# Side-chain choices in a nanobody against a cystatin domain-containing protein

The starting design was a 124-residue nanobody modelled against a cystatin domain-containing protein, with its CDR3 loop lying across several target strands. Every structure here was computed, as was every judgment that a substitution strengthened, weakened or maintained binding; nothing was measured.

Target sequence: MSSIPDAEPARPWRPQDGPRPTVWTWPRTDRPALRVMSGGQWRHASVIARQDWADGTVRYQVEVDLRGDTATRIALYQWPQPGLAVARRSAHEPTQRVDETWQGDMPHRGPVEAGPRRSGESG

Starting nanobody: EVQLLESGGGEVQPGGSLRLSCAASGFTFSDNPMSWYRQAPGKQREWVSYIDTDGTAYYAESVKGRFTISRDNAKNTLYLQMSSLRAEDTAVYYCAKRDYSIRSIDFGPPNMVWGQGTLVTVKP

Predicted starting complex, target first:
């Protein structure tokens, strides 16, 4: 009962979840990082955004290589949980993102790639 | 200065009802979503309910159907009507608002402004 479970991913926000979360981002050159437990191994994950949800929970959108094969993907994780640990803090204050910049729905059902909309306006 | 002052707590029998109030000042109440949280002895503070500026309300699963959040923007007052109270509802109840200021540097909870709390005791 001492093993650390794999991190539990969260689904993206949907209208039935309540109001849109408040979204915070960092400069691309100084993002925070998490360690994500996946397949019994800690994986490095660059934090793209922090989401503060109306129910008081915090979720981090990260870019992570879950399989160790250099193919990263975007994932969302509720913080805190046993399968997550802090890897790095940013030296910069994060910026709140306006809704339309983030409305690009980075966790998409379509193609798995970082489109131009992910790199949209920064604060 | 932002101030949130809860009232209406007390002792009640199981199945009973209470209405909590939160008098707000020091900010534009009608522009701010508001929340109720609670903290039972020995436990972490937990979210109870949230109401947006347009009156749309959201609830934690444990209180859904039993608690009703509402707001009176003319009186700068937030309410929580509690019914069908249970022993596990015993807690200090807090009125809160989000502080949307930048939360730098850490992996902590969202920044909140809290009231002093009002105690609700549901007798065993």
């Amino acid at each position: 009962m001492s093993s650390i479970p794999d991190a539990e991913p969260a689904r993206p926000w949907r209208p039935q979840d309540g109001p849109r979360p408040t979204v915070w981002t960092w400069p691309r050159t100084d993002r925070p990082a998490l360690r994500v437990m996946s397949g019994g191994q800690w994986r490095h994950a660059s934090v793209i955004a922090r989401q503060d949800w109306a129910d008081g929970t915090v979720r981090y959108q990260v870019e992570v290589d879950l399989r160790g094969d250099t193919a990263t993907r975007i994932a969302l994780y509720q913080w805190p949980q046993p399968g997550l640990a802090v890897a790095r803090r940013s030296a910069h204050e994060p910026t709140q993102r306006v809704d339309e910049t983030w409305q690009g729905d980075m966790p998409h059902r379509g193609p798995v790639e970082a489109g131009p909309r992910r790199s949209g306006e920064s604060g | 200065e932002v101030q949130l002052l809860e009232s209406g707590g007390g002792e009640v029998q199981p199945g009973g009802s209470l209405r909590l109030s939160c008098a707000a000042s020091g900010f534009t109440f009608s522009d701010n979503p508001m929340s109720w949280y609670r903290q039972a002895p020995g436990k972490q503070r937990e979210w109870v309910s949230y109401i947006d500026t347009d009156g749309t309300a959201y609830y934690a699963e444990s209180v859904k159907g039993r608690f009703t959040i509402s707001r009176d923007n003319a009186k700068n007052t937030l309410y929580l009507q509690m019914s069908s109270l249970r022993a596990e509802d015993t807690a200090v109840y807090y009125c809160a608002k989000r502080d949307y200021s930048i939360r730098s540097i850490d992996f902590g909870p969202p920044n909140m402004v809290w009231g002093q709390g009002t105690l609700v005791t549901v007798k065993p």

Numbering runs sequentially along each chain, without an antibody scheme. In CDR3, F107 sat in a largely hydrophobic pocket formed by target P32, L34, V47, Y60, W79, V86 and R89. The loop's backbone hydrogen-bonded to target R50, Y60 and W79, while binder R98 and P110 rested against target D52. Binder R103 lay near the similarly charged target R50. Outside CDR3, framework W47 and the CDR2 residues Y50 and Y58 covered target loops at G18, P19, A54 and D55.

## 1. I105W

I105W was predicted to be neutral, so the starting design remained the current lead. Isoleucine had only grazed target R89 and S90, whereas tryptophan lay against target W24, R50 and P94. Binder Y100 also gained a hydrogen bond to target T22. A more extensive interface did not, in itself, improve the ranking.

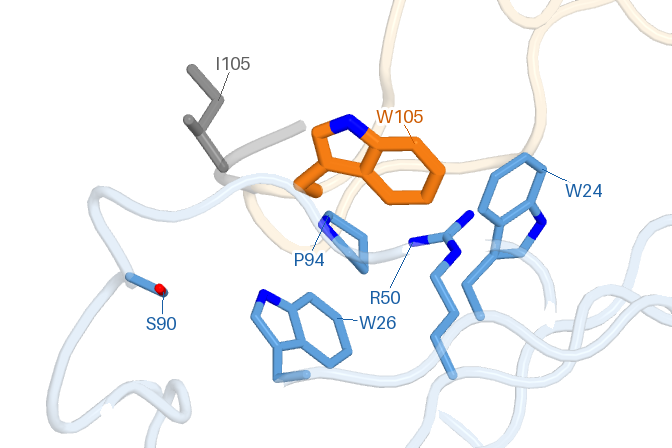
I105W is shown near target W24, R50 and P94, with the old side chain gray, the new one orange and target residues blue. Dashes in these pictures mark polar contacts in a single prediction; the description keeps to bonds found in a majority of the models.

## 2. Y58W+I102P

Y58W+I102P ranked higher and became the current lead. Tryptophan covered target G18 and P19 as tyrosine had, perhaps benefiting from its broader ring. Proline brushed target E93, where isoleucine had made no lasting contact, and binder I105 settled against target W24, R50 and P94. Proline may have helped shape CDR3, but neither substitution was tested alone.

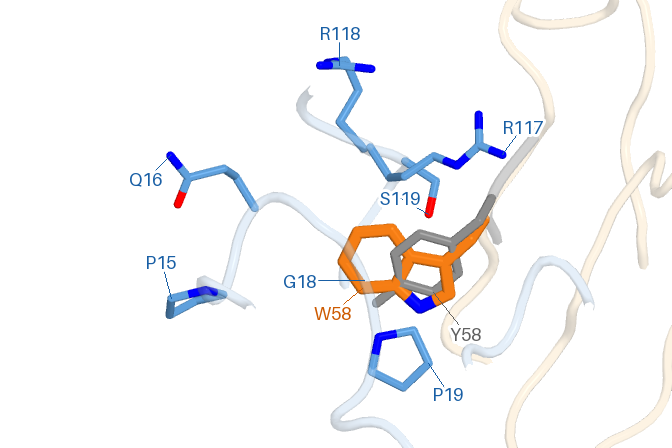
Y58W is shown with target P15, Q16, G18 and P19.

## 3. S35R+R103H

The prediction for S35R+R103H was deleterious. In CDR1, arginine just reached target A54 from a position previously out of contact. Histidine retained a light touch on target E93 but lost the one on P94. The pose shifted, though these marginal contacts did not reveal which substitution was responsible.

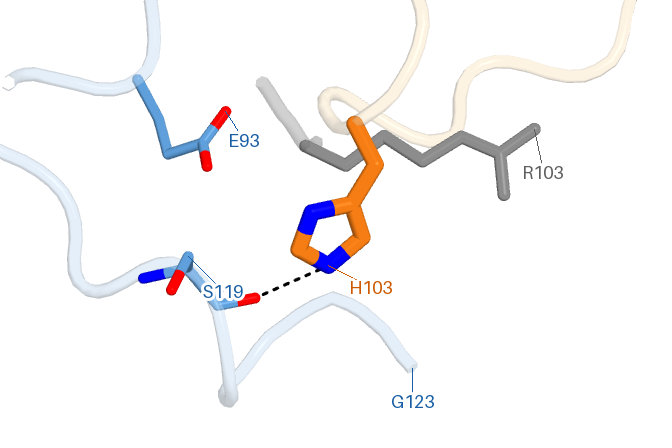
R103H is shown with target E93, S119 and G123.

## 4. T56D+G108L

T56D+G108L ranked below the current lead. Binder position 56 had no stable contact either way, and position 108 kept its backbone hydrogen bond to target R50. As the pose shifted, binder D106 gained contacts with target W26 and S90, but I105 lost its packing against target R50, and F107 against target R89. The loop may have needed glycine's flexibility, although the added charge at 56 could also have mattered.

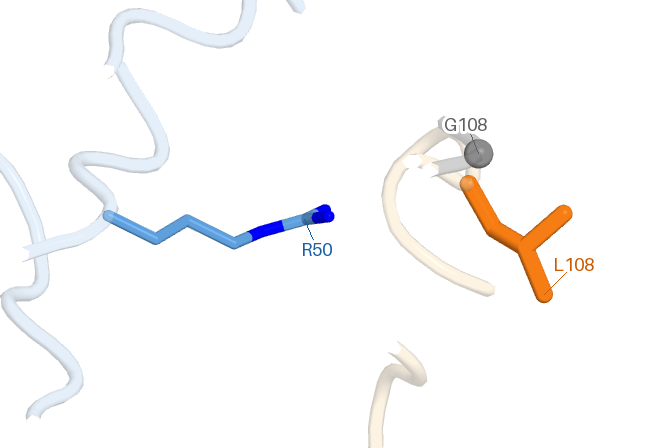
G108L is shown beside target R50.

## 5. W58K

W58K was predicted to bind far more weakly. The variant could not be placed reliably, so lysine's contacts were unknown. Both tyrosine and tryptophan had offered a flat face to target G18 and P19. Aromatic rings commonly pack well against proline and exposed backbone, and a flexible, charged chain probably could not replace that surface.

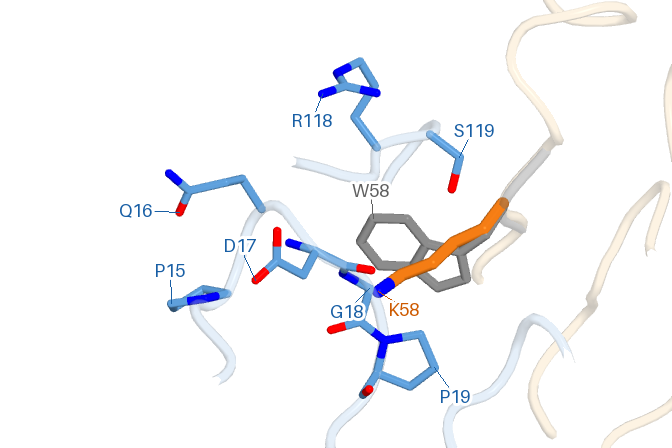
W58K is overlaid on the current lead's pose, near target D17, G18 and P19.

## 6. F107I

F107I left the ranking essentially unchanged and was not kept. Isoleucine still contacted target P32, L34, Y60, W79 and V86, while its backbone hydrogen-bonded to target R89 in place of W79. Binder G108 gained a backbone bond to target Y60, and P110 lost its packing against target D52. The pocket apparently accepted a nonpolar side chain without requiring a ring.

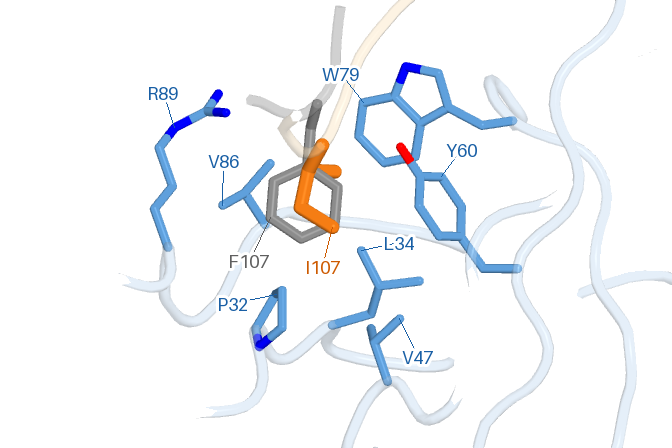
F107I is shown among target P32, L34, Y60, W79 and V86.

## 7. R98L

With R98L, the design ranked lower. In the current lead, arginine formed a salt bridge with target D52 and a hydrogen bond to the backbone of target W53. Leucine's side chain could supply neither and merely skimmed target T22. New hydrogen bonds from binder D106 to target W26 and S90 apparently failed to compensate.

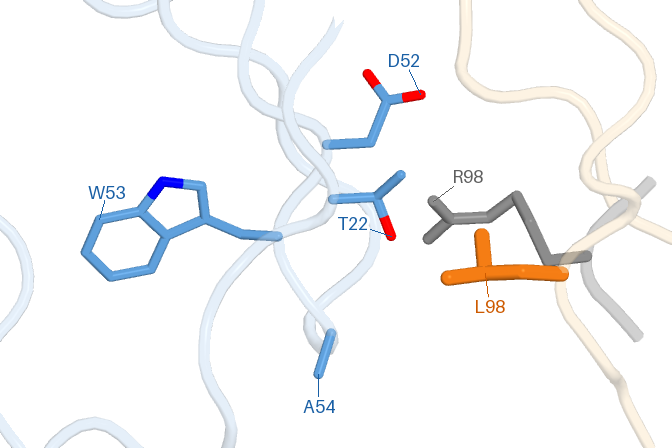
R98L is shown with target T22, D52, W53 and A54.

## 8. Y100T+P110V

Y100T+P110V was predicted to be neutral, and the current lead stood. Threonine exchanged tyrosine's packing against target T22 for glancing contacts with target W24 and Q96. Valine preserved proline's contacts with target D52 and G56, though not V58. Being compact and nonpolar, it seemed a reasonable stand-in.

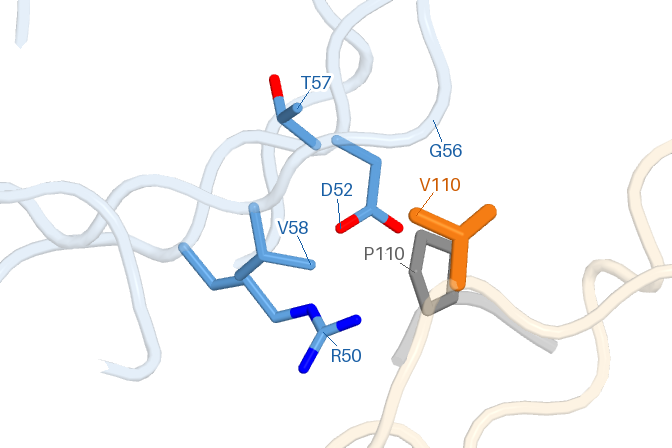
P110V is shown near target D52, G56 and V58.

## 9. S104H

S104H was predicted to be beneficial and was carried into the current lead. Serine had lightly touched target E93 and P94, whereas histidine made no persistent contact. Binder P110 also lost its packing against target G56. The contacts did not explain the gain.

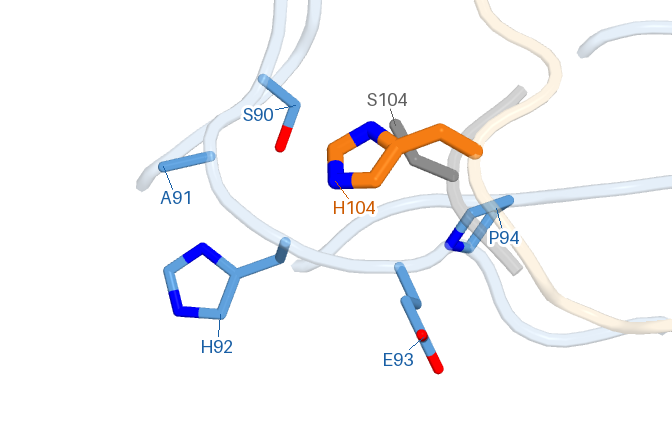
S104H is shown with target S90 through P94.

## 10. I105R

Weaker binding was predicted for I105R. The backbone hydrogen bond to target R50 survived, but side-chain packing against target W24, R50 and P94 disappeared, although binder P110 regained target G56. Arginine was probably ill suited to a patch that combined nonpolar rings with a positive charge.

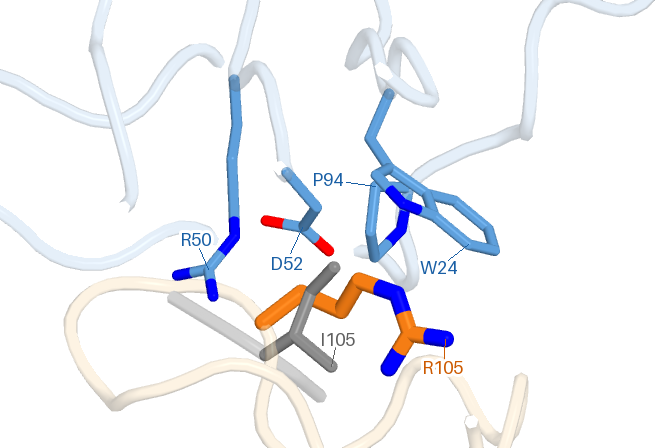
I105R is shown with target W24, R50, D52 and P94.

## 11. I105F+P110Y

I105F+P110Y ranked far lower. Phenylalanine retained target W24 and P94 and the backbone bond to R50, but no longer packed against that arginine. Tyrosine spread beyond proline's footprint onto target W53, G56 and T57. It hydrogen-bonded to the W53 backbone, while binder R98 lost its own bond there. Despite added contacts elsewhere, the bulky tyrosine may have disturbed a useful arrangement, though phenylalanine's share could not be separated.

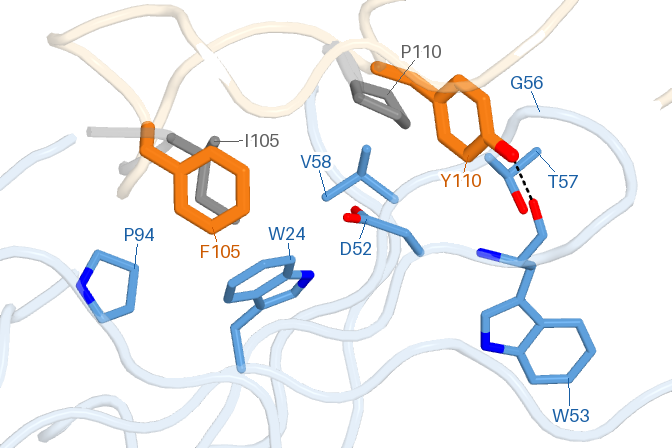
P110Y and I105F are shown with target W24, D52, W53, V58 and P94.

## 12. Y50F+F107R

Y50F+F107R was predicted to be strongly deleterious, and no dependable binding mode emerged. Binder Y50 had rested on target P19 and A54, and F107 had filled the hydrophobic pocket. Burying a charge there was the likelier problem, given that isoleucine had been tolerated. Removing the Y50 hydroxyl could nevertheless have contributed.

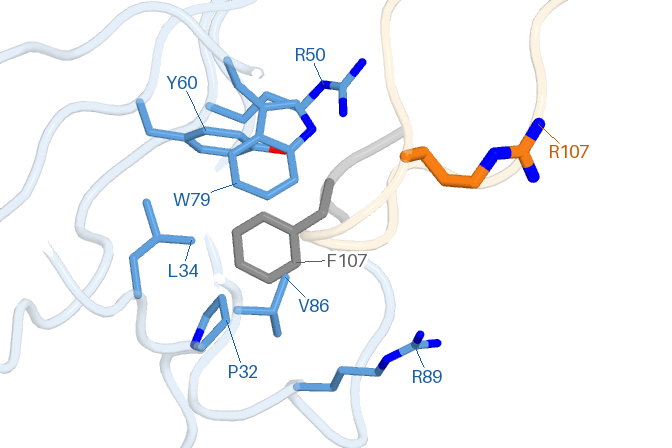
F107R is shown with target L34, Y60, W79, V86 and R89.

## 13. S101I+P110T

S101I+P110T ranked well below the current lead, by a large margin. Isoleucine lost serine's faint contact with target W24. Threonine made only loose contacts where proline had packed against target D52 and V58. New interactions elsewhere, including a hydrogen bond from binder Y37 to the backbone of target A54, did not rescue the variant. Because the similarly shaped valine had been tolerated at 110, threonine's polarity was a plausible cause, but both came with a second substitution.

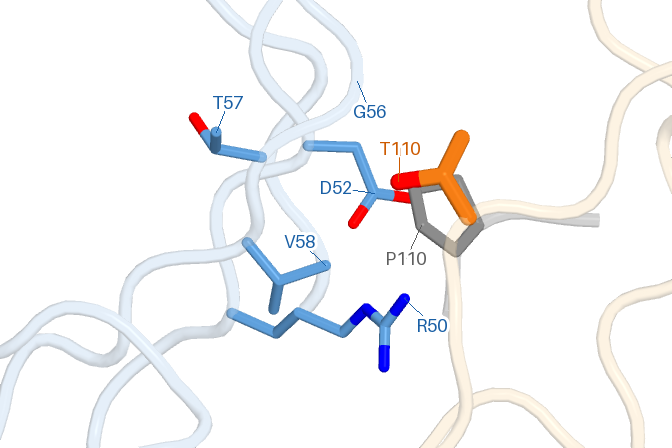
P110T is shown near target R50, D52, G56 and V58.

## 14. Y100F+I105V

Y100F+I105V ranked about level with the current lead and was not adopted. Phenylalanine lay against target T22 just as tyrosine had, suggesting that the hydroxyl was dispensable. Valine kept target W24 and P94 but lost both the packing and the backbone bond with target R50. New hydrogen bonds, from binder D106 to target R50 and from binder W47 to target A54, may have offset this.

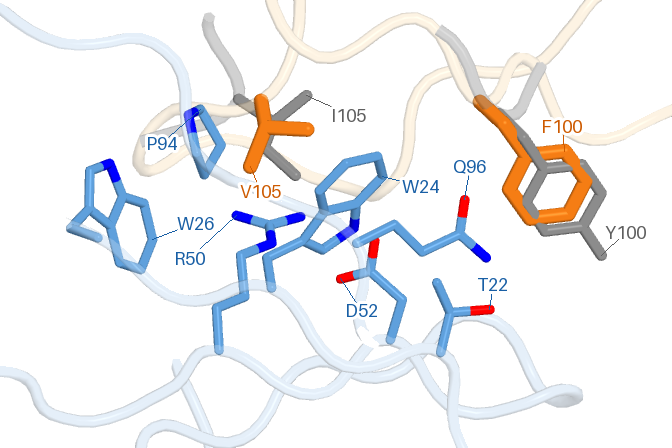
I105V and Y100F are shown with target T22, W24, R50 and P94.

## 15. I105L

I105L was predicted to bind more tightly and became the current lead. Leucine preserved the packing against target W24, R50 and P94 and the backbone bond to R50, while adding a backbone bond to target Y60. Leucine matches isoleucine in size but branches farther from the main chain, which may have let the backbone settle more favorably.

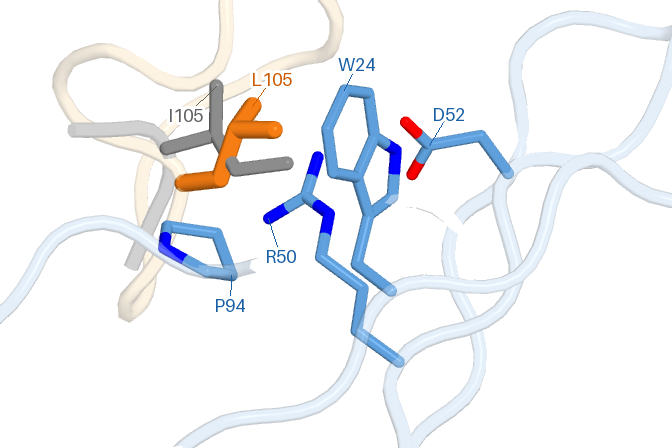
I105L is shown among target W24, R50, D52 and P94.

## The final design and what the predictions favor

The best design carried Y58W+I102P+S104H+I105L. It ranked far higher than the start, and its interface was predicted with confidence.

Final nanobody: EVQLLESGGGEVQPGGSLRLSCAASGFTFSDNPMSWYRQAPGKQREWVSYIDTDGTAWYAESVKGRFTISRDNAKNTLYLQMSSLRAEDTAVYYCAKRDYSPRHLDFGPPNMVWGQGTLVTVKP

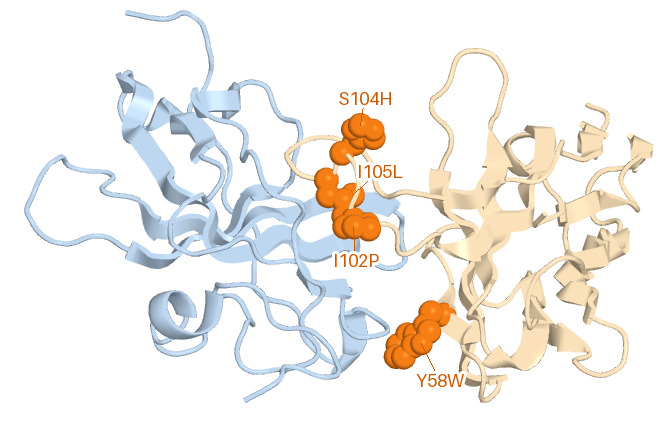
The final complex is shown with the target pale blue, the binder pale orange and the side chains changed from the start as orange spheres.

The predictions favored a CDR3 with nonpolar side chains at binder positions 105 and 107 and a backbone able to hydrogen-bond to target R50, Y60 and W79. At 107, phenylalanine or isoleucine suited the pocket. At 105, several hydrophobic residues were tolerated, with leucine preferred against target W24 and P94. They also favored an aromatic ring at 58 over target G18 and P19, arginine at 98 opposite target D52, and a compact, nonpolar residue at 110. Histidine at 104 helped for unclear reasons, while proline at 102 was assessed only together with W58.

The clearest things to avoid were lysine at 58, arginine at 105 and loss of the arginine at 98. Paired substitutions also cautioned, less directly, against a charge at 107, bulk at 108, and a large or polar side chain at 110.